# Shaping a minibinder against a RelE/ParE family toxin

The starting design is a 66-residue minibinder whose four helices and connecting loops spread across its target, a RelE/ParE family toxin from a gammaproteobacterial type II toxin-antitoxin system.

Target sequence: MSLKWTRKAAADLDAIYDHYVVLIGPEKALKAVQDIVEQVKPLQQVANQGAGRPSEVPGVRTLTLERWPFSAPFRVKGKEIQILRIDRVEITP

Starting design: MSRRERLERRKQDYEQNPDTVDLSTAEAVAEFVRSSGGSSSADFRFDLENELGLSEEEAEDILDAL

The predicted pose of the binder on its target:
Amino acid sequence: MSLKWTRKAAADLDAIYDHYVVLIGPEKALKAVQDIVEQVKPLQQVANQGAGRPSEVPGVRTLTLERWPFSAPFRVKGKEIQILRIDRVEITP
Amino acid sequence: MSRRERLERRKQDYEQNPDTVDLSTAEAVAEFVRSSGGSSSADFRFDLENELGLSEEEAEDILDAL
């Protein structure tokens, strides 16, 4: 199994990085993005692919990330685990 | 927008055969964000007016605890 980031998911990471660069500077923004990446990497292991919850889209599960207000919809396609997006978690008042 | 319309947009958003990027190492992540960190890409999803959910202090507190 290989873990792959779609172009859209990678663009989401870049957008997160750019906003955090403004907020806390480039070195800290990189650490934040690296922490996000490290939280999805375990999905490469088959034992972890039941993580998260089913989404409204068939075949897609969503992993809620620790520490950062993001979630990662992902799917298994062939021999790949595809990280589809990095979404901001909705906050209900 | 209706629930069905939202679902259809999500299905369309998730391409069947997407292009992919390799971010398997910390170095690959650093290289990726540096090479696109002043990016002019029109595919950015997050708007600047939308908060990323954290203040500067909250983000720094998270990083200090790592």
């Amino acid at each position: 199994m290989s873990l792959k980031w779609t172009r859209k998911a990678a663009a989401d990471l870049d957008a997160i990085y750019d906003h955090y660069v403004v907020l806390i500077g480039p070195e800290k923004a990189l650490k934040a993005v690296q922490d996000i990446v490290e939280q999805v990497k375990p999905l490469q292991q088959v034992a972890n692919q039941g993580a998260g919850r089913p989404s409204e889209v068939p075949g897609v599960r969503t992993l809620t990330l620790e520490r950062w207000p993001f979630s990662a919809p992902f799917r298994v396609k062939g021999k790949e685990i595809q990280i589809l997006r990095i979404d901001r978690v909705e906050i209900t008042p | 927008m209706s629930r069905r319309e939202r679902l259809e947009r999500r299905k369309q958003d998730y391409e069947q055969n997407p292009d992919t990027v390799d971010l398997s190492t910390a170095e690959a992540v650093a290289e990726f964000v540096r090479s696109s960190g002043g990016s002019s890409s029109a595919d950015f999803r997050f708007d600047l007016e939308n908060e990323l959910g954290l203040s500067e202090e909250e983000a720094e507190d998270i990083l200090d605890a790592l």

Binder helix 1 lies by target Val57, Arg85 and Asp87, and the following loop pairs with the backbone of target Trp5 and Arg7. Helices 2 and 3 rest mainly on the toxin's helices, while helix 4 covers target Ile24 and Trp68.

All structures and binding effects here are computed, not measured. Each round edits the parent, meaning the best binder so far.

## Charged edges and connecting loops

What does Ser36Glu + Arg45Glu do? Predicted binding stays about the same, so the starting design remains the parent. Binder position 36 trades its hydrogen bond to target Asp14 for packing. Position 45 loses a salt bridge to target Asp87 but also escapes the like charge of target Arg85, changes that may offset each other.

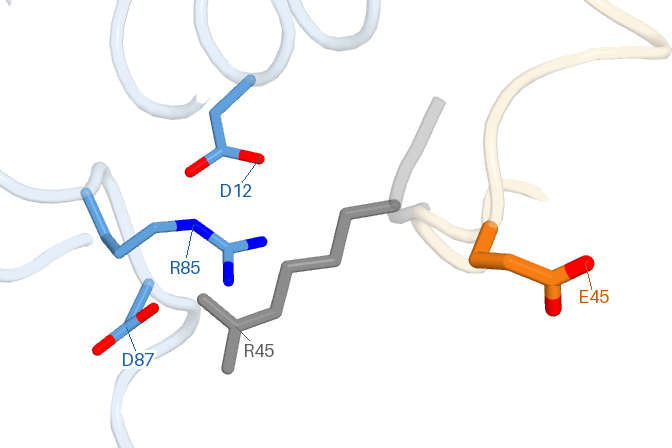
Arg45Glu near target Asp12, Arg85 and Asp87, with the old side chain gray, the new one orange and target residues blue. The close-ups each come from a single predicted structure, whose polar contacts are dashed; the text follows the consensus of the predictions, so the two can differ.

How does Tyr14Asn + Leu54Phe fare? It comes out behind in the prediction. In the parent, Tyr14 lies against a patch including target Val57, Val60 and Pro73, and Leu54 meets target Trp68 and Pro69. Small, polar asparagine may cover that patch poorly, but the variant cannot be placed reliably, and either edit could be responsible.

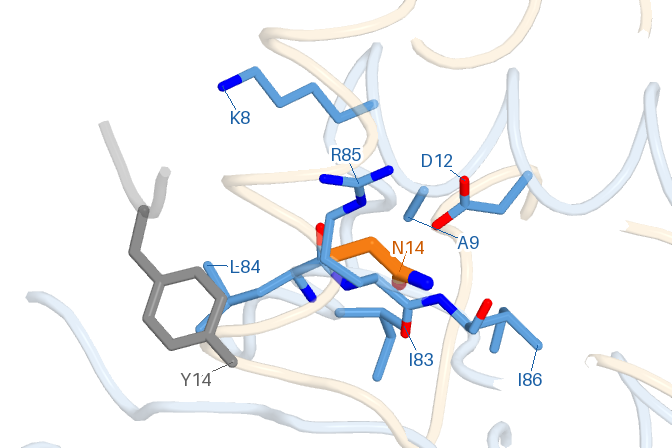
Tyr14Asn overlaid on the parent's pose, near target Lys8, Leu84 and Arg85.

What about Asp19Glu + Arg45Glu? Computed binding hardly moves. Binder Glu19 keeps the backbone hydrogen bond, packing and salt bridge with target Arg7, suggesting that either acid fits. Position 45 again gives up its contacts at no evident cost.

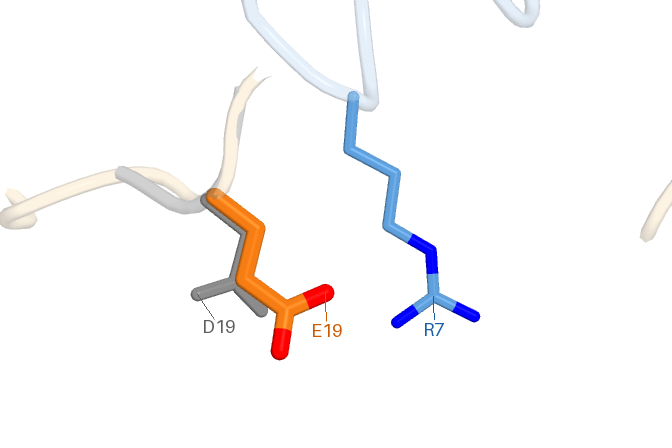
Asp19Glu beside target Arg7.

Does Glu15Arg + Gln16Ile change anything? Predicted binding is weaker. Both original residues make backbone hydrogen bonds with target Arg75, and binder Gln16 makes another with target Lys77. Arginine may be unwelcome beside those positive charges, though the variant's position is too uncertain to tell.

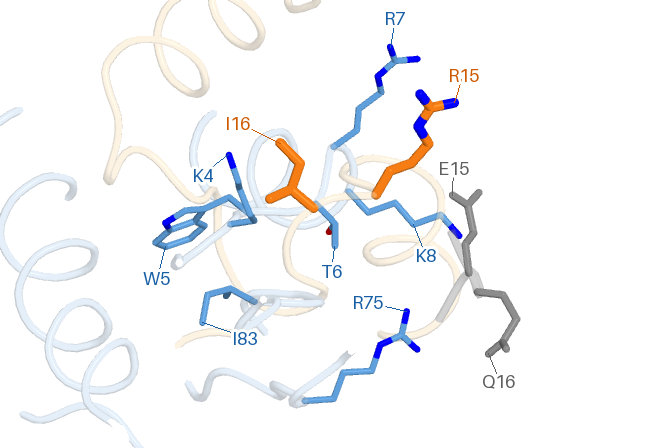
Glu15Arg + Gln16Ile overlaid on the parent's pose, near target Lys4 through Lys8 and Arg75.

Where does Val33Asn + Leu52Ile lead? Computed binding goes down. The parent's Val33 touches target Tyr17, and its Leu52 nestles against target His19, Tyr20 and Phe70. Added polarity or altered branching could disturb these ring contacts, but no dependable arrangement emerges to confirm it.

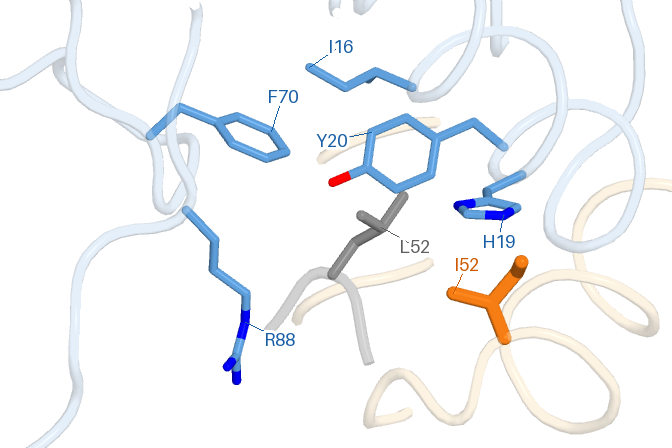
Leu52Ile overlaid on the parent's pose, near target His19, Tyr20 and Phe70.

And Leu52Phe + Leu54Tyr? The pair is predicted to destabilize the complex. Both binder leucines already sit against target rings, including Phe70 and Trp68, so larger aromatics might crowd the loop. Without a trustworthy model of the bound variant, that remains a guess.

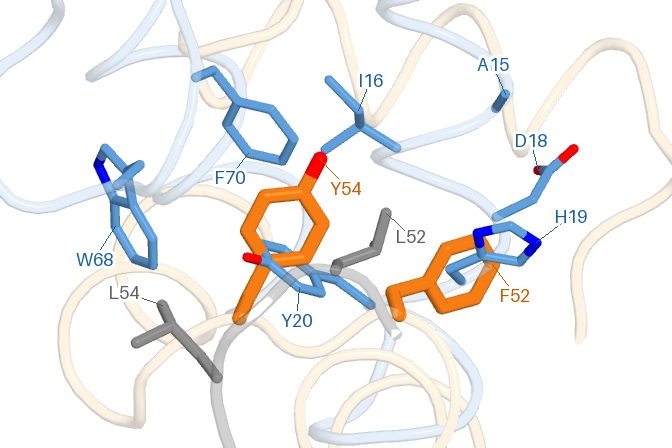
Leu52Phe + Leu54Tyr overlaid on the parent's pose, near target Tyr20, Trp68 and Phe70.

What comes of Glu51Gln + Glu56Ile? The prediction is roughly a tie. Binder Gln51 rests against target Arg88 where there was a backbone hydrogen bond. Binder Ile56 only grazes target Leu23 and Ile24, which glutamate contacts in the parent, so the added hydrophobic surface seems to go unused.

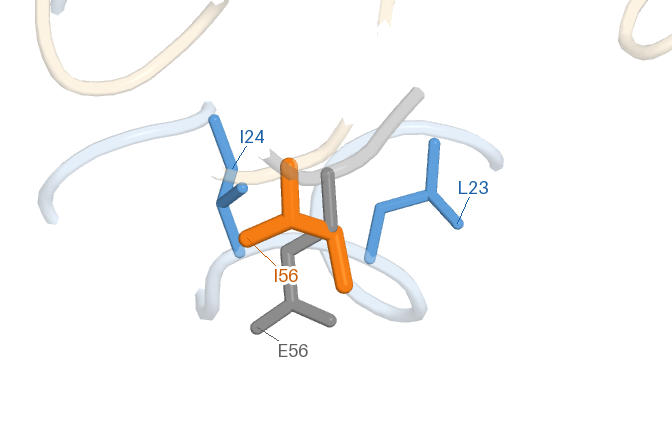
Glu56Ile beside target Leu23 and Ile24.

## Helix 1, helix 4 and the loops between

What happens with Arg10Tyr + Glu51Ser? Predicted binding is much stronger, and this variant becomes the parent. Binder Arg10 touches target Val57 and forms a salt bridge with target Asp87. Its replacement lies against target Pro73, Leu84, Arg85 and Asp87 and hydrogen-bonds to that aspartate. A ring tipped with a hydroxyl plausibly suits this partly hydrophobic, partly charged surface. Binder Ser51 scarcely reaches target Arg88, but the two edits are not tested apart.

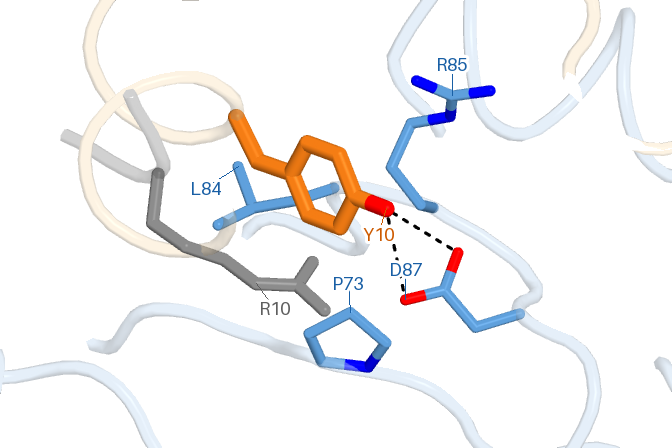
Arg10Tyr among target Pro73, Leu84, Arg85 and Asp87, with the old binder overlaid on the new pose.

How does this parent take Lys11Ala + Glu56Lys? Computed binding is essentially unchanged. Binder Ala11 still touches target Arg75 and removes a like-charge pairing, but loses target Val57, perhaps an even trade. Binder Lys56 keeps the contacts with target Leu23 and Ile24 despite its reversed charge.

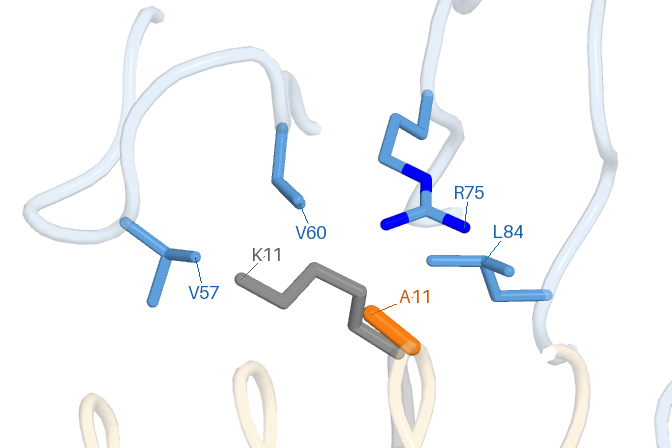
Lys11Ala near target Val57, Val60, Arg75 and Leu84.

What about Glu56Lys + Ala59Leu? The pair is predicted to stabilize the complex, and both edits carry forward. Where binder Ala59 reaches only target Ile24, leucine also meets target Tyr20, Leu23 and Trp68. Binder Lys56 retains just target Leu23. Better filling of this hydrophobic patch is a reasonable explanation, since the previous round also includes Glu56Lys and ties, although Ala59Leu is never tried alone.

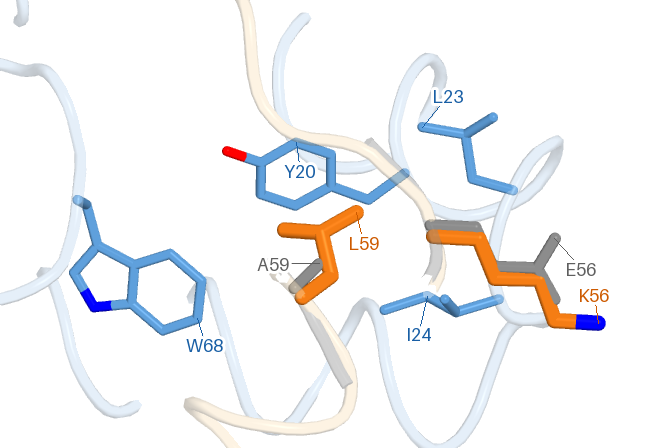
Glu56Lys + Ala59Leu beside target Tyr20, Leu23, Ile24 and Trp68.

Does Ser39Leu + Arg45Glu shift the balance? Predicted binding holds level. Binder position 39 skims target Asp18 before the edit, and target Asp14 and Asp18 afterward. Arg45 has no lasting target contact in this parent, nor does its replacement, so there appears to be little to lose.

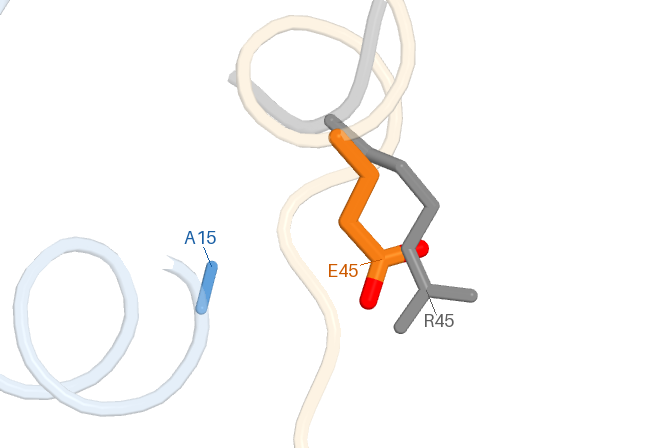
Arg45Glu near target Ala15.

What follows from Lys11Ile + Ala65Gln? The variant draws level in the prediction. Binder Ile11 exchanges target Val57 for Val60 and stays against target Arg75 without the charge repulsion. Position 65 makes no persistent contact with either side chain.

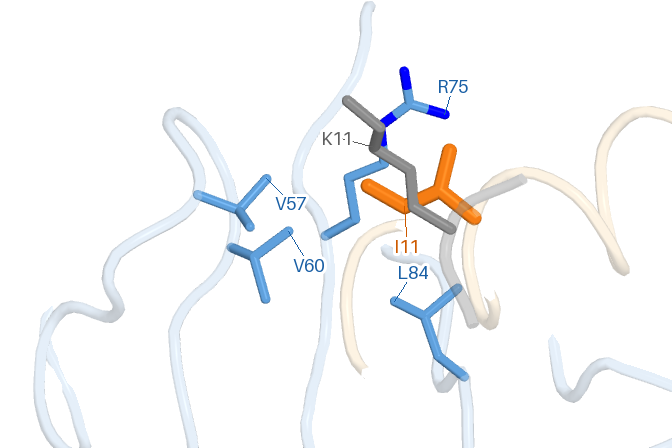
Lys11Ile near target Val57, Val60, Arg75 and Leu84.

How does Ser39Leu + Ala65Gln turn out? Computed binding stays about where it was. Binder Leu39 only brushes target Ala11 and Asp14, and Gln65 finds no regular partner. A hydrophobic side chain probably offers little when it has nowhere to bury itself.

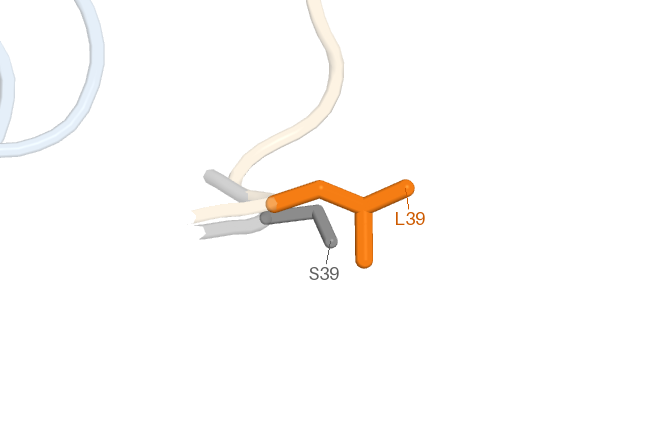
Ser39Leu, with no target residue close enough to draw.

## Helices 1 and 2 and their surroundings

What does Arg6Ile + Ala26Ser bring? Predicted binding is little changed. Binder position 6 loses salt bridges to target Asp87 and Glu90, but binder Arg3 picks up the one to Asp87, possibly compensating. Position 26 keeps its backbone hydrogen bond with target Gln34.

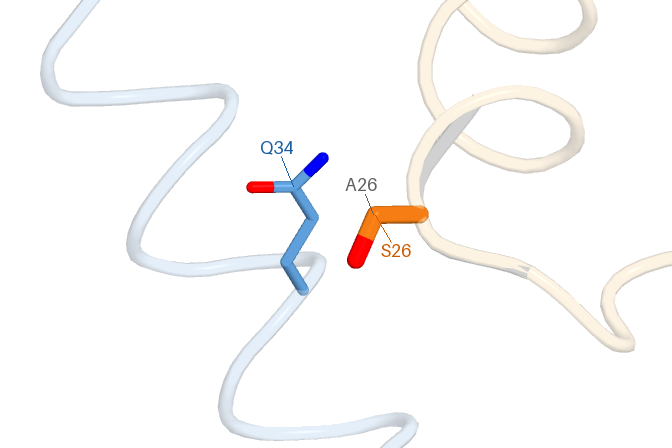
Ala26Ser beside target Gln34.

And Leu7Val + Thr20Leu? Computed binding goes down sharply. The shorter binder Val7 keeps target Val57 but no longer reaches target Pro73. Binder Leu20 stays on target Lys4 while trading target Trp5 for Thr6. Lost reach in the helix, a disturbed fit along the target's strand, or both could explain the drop.

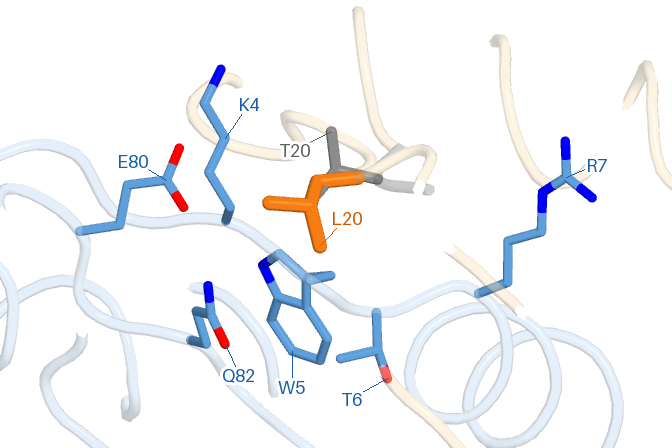
Thr20Leu near target Lys4, Trp5, Thr6 and Arg7.

Where does Tyr10Leu + Leu66Ile land? It comes out far behind in the prediction. Binder Leu10 touches target Lys8 and Arg85, giving up target Pro73, Leu84 and the hydrogen bond to Asp87. Binder Ile66 keeps target Lys31 and Asp35 but loses Arg67. Leucine lacks both the ring and the hydroxyl of tyrosine, which may matter, though the second edit could contribute.

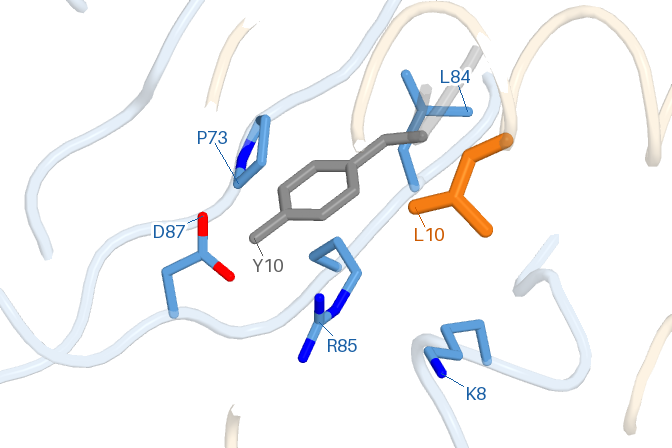
Tyr10Leu near target Lys8, Pro73, Leu84, Arg85 and Asp87.

What is the effect of Leu7Met + Ser24Ala? Predicted binding is weaker. Binder Met7 still meets target Val57 and Pro73, and Ala24 preserves the backbone hydrogen bond with target Lys41. Apart from binder Lys11 slipping off target Val57, the contacts offer little explanation.

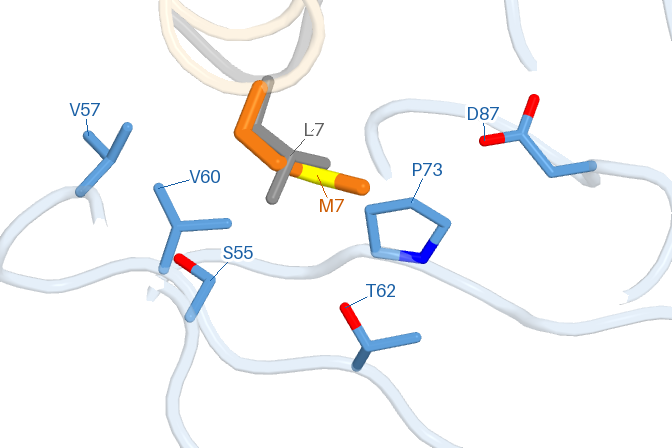
Leu7Met near target Val57, Val60 and Pro73.

How does Tyr10Phe + Val33Ile compare? It is predicted to destabilize the complex greatly. Lacking the hydroxyl, binder Phe10 has no hydrogen bond to target Asp87 and settles against target Val57, Val60 and Leu84. Neighboring binder Leu7 loses target Pro73. The hydroxyl may help position helix 1, but binder Ile33 also changes the interface, adding target Leu30 to its contact with Tyr17.

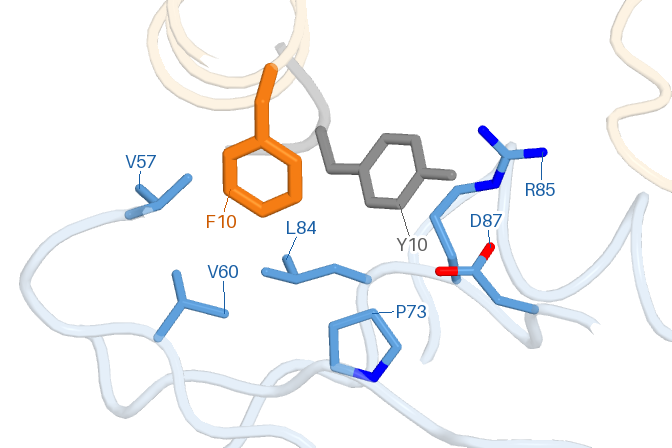
Tyr10Phe near target Val57, Val60, Leu84 and Asp87.

What happens with Ala30Phe + Leu54Ile? Predicted binding is much weaker. Binder Phe30 leaves target Leu30 for Leu13, Asp14, Tyr17 and Val33, while binder Ile54 touches target Trp68 as well as Pro69. The binder shifts on the toxin, and its Val21 loses packing against target Arg7 and Ala10. The new contacts may come at the expense of the wider fit.

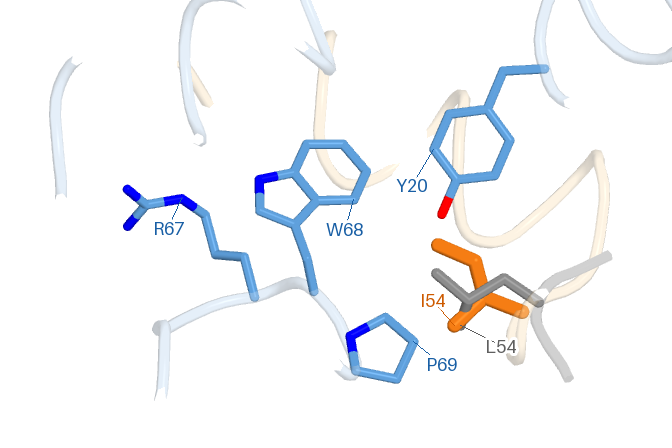
Leu54Ile near target Tyr20, Arg67, Trp68 and Pro69.

## The whole interface

The best design carries Arg10Tyr + Glu51Ser + Glu56Lys + Ala59Leu. It comes out far ahead of the start in the prediction, and its interface is modelled with confidence.

Final design: MSRRERLERYKQDYEQNPDTVDLSTAEAVAEFVRSSGGSSSADFRFDLENSLGLSKEELEDILDAL

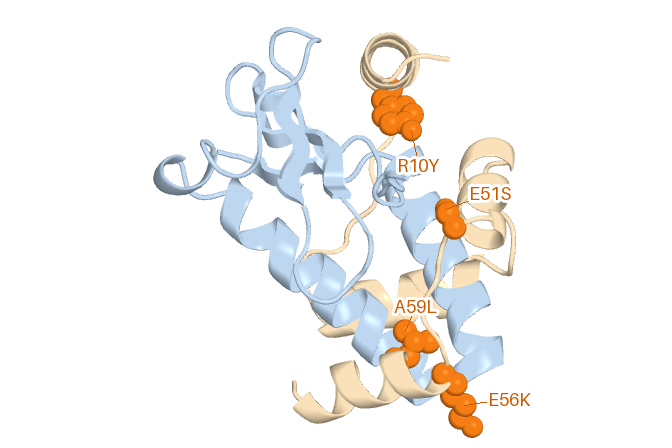
The final complex, with the target pale blue, the binder pale orange and side chains that differ from the start as orange spheres.

What does this toxin want from a binder? The predictions favor tyrosine at binder position 10, covering target Pro73 and Leu84 while hydrogen-bonding to Asp87, and leucine at 59, against target Tyr20, Leu23, Ile24 and Trp68. Each arrives with a second edit, so their individual roles are inferred. Between them, binder Asp19 and Val21 pair with the target's backbone, and hydrophobic residues such as binder Val29, Phe32 and Phe44 cover its helices.

The predictions also favor keeping the binder's leucines at 7, 52, 54 and 66, threonine at 20, small alanine at 30 and valine at 33, along with Tyr14, Glu15 and Gln16. Pairs of edits that alter these lower computed binding, even when the swaps look conservative. Binder positions 11, 39, 45 and 65 appear tolerant of the substitutions tried. The changes to avoid, on this evidence, are removing the tyrosine at 10, reshaping leucines that already fit, and putting bulky rings at 30, 52 or 54.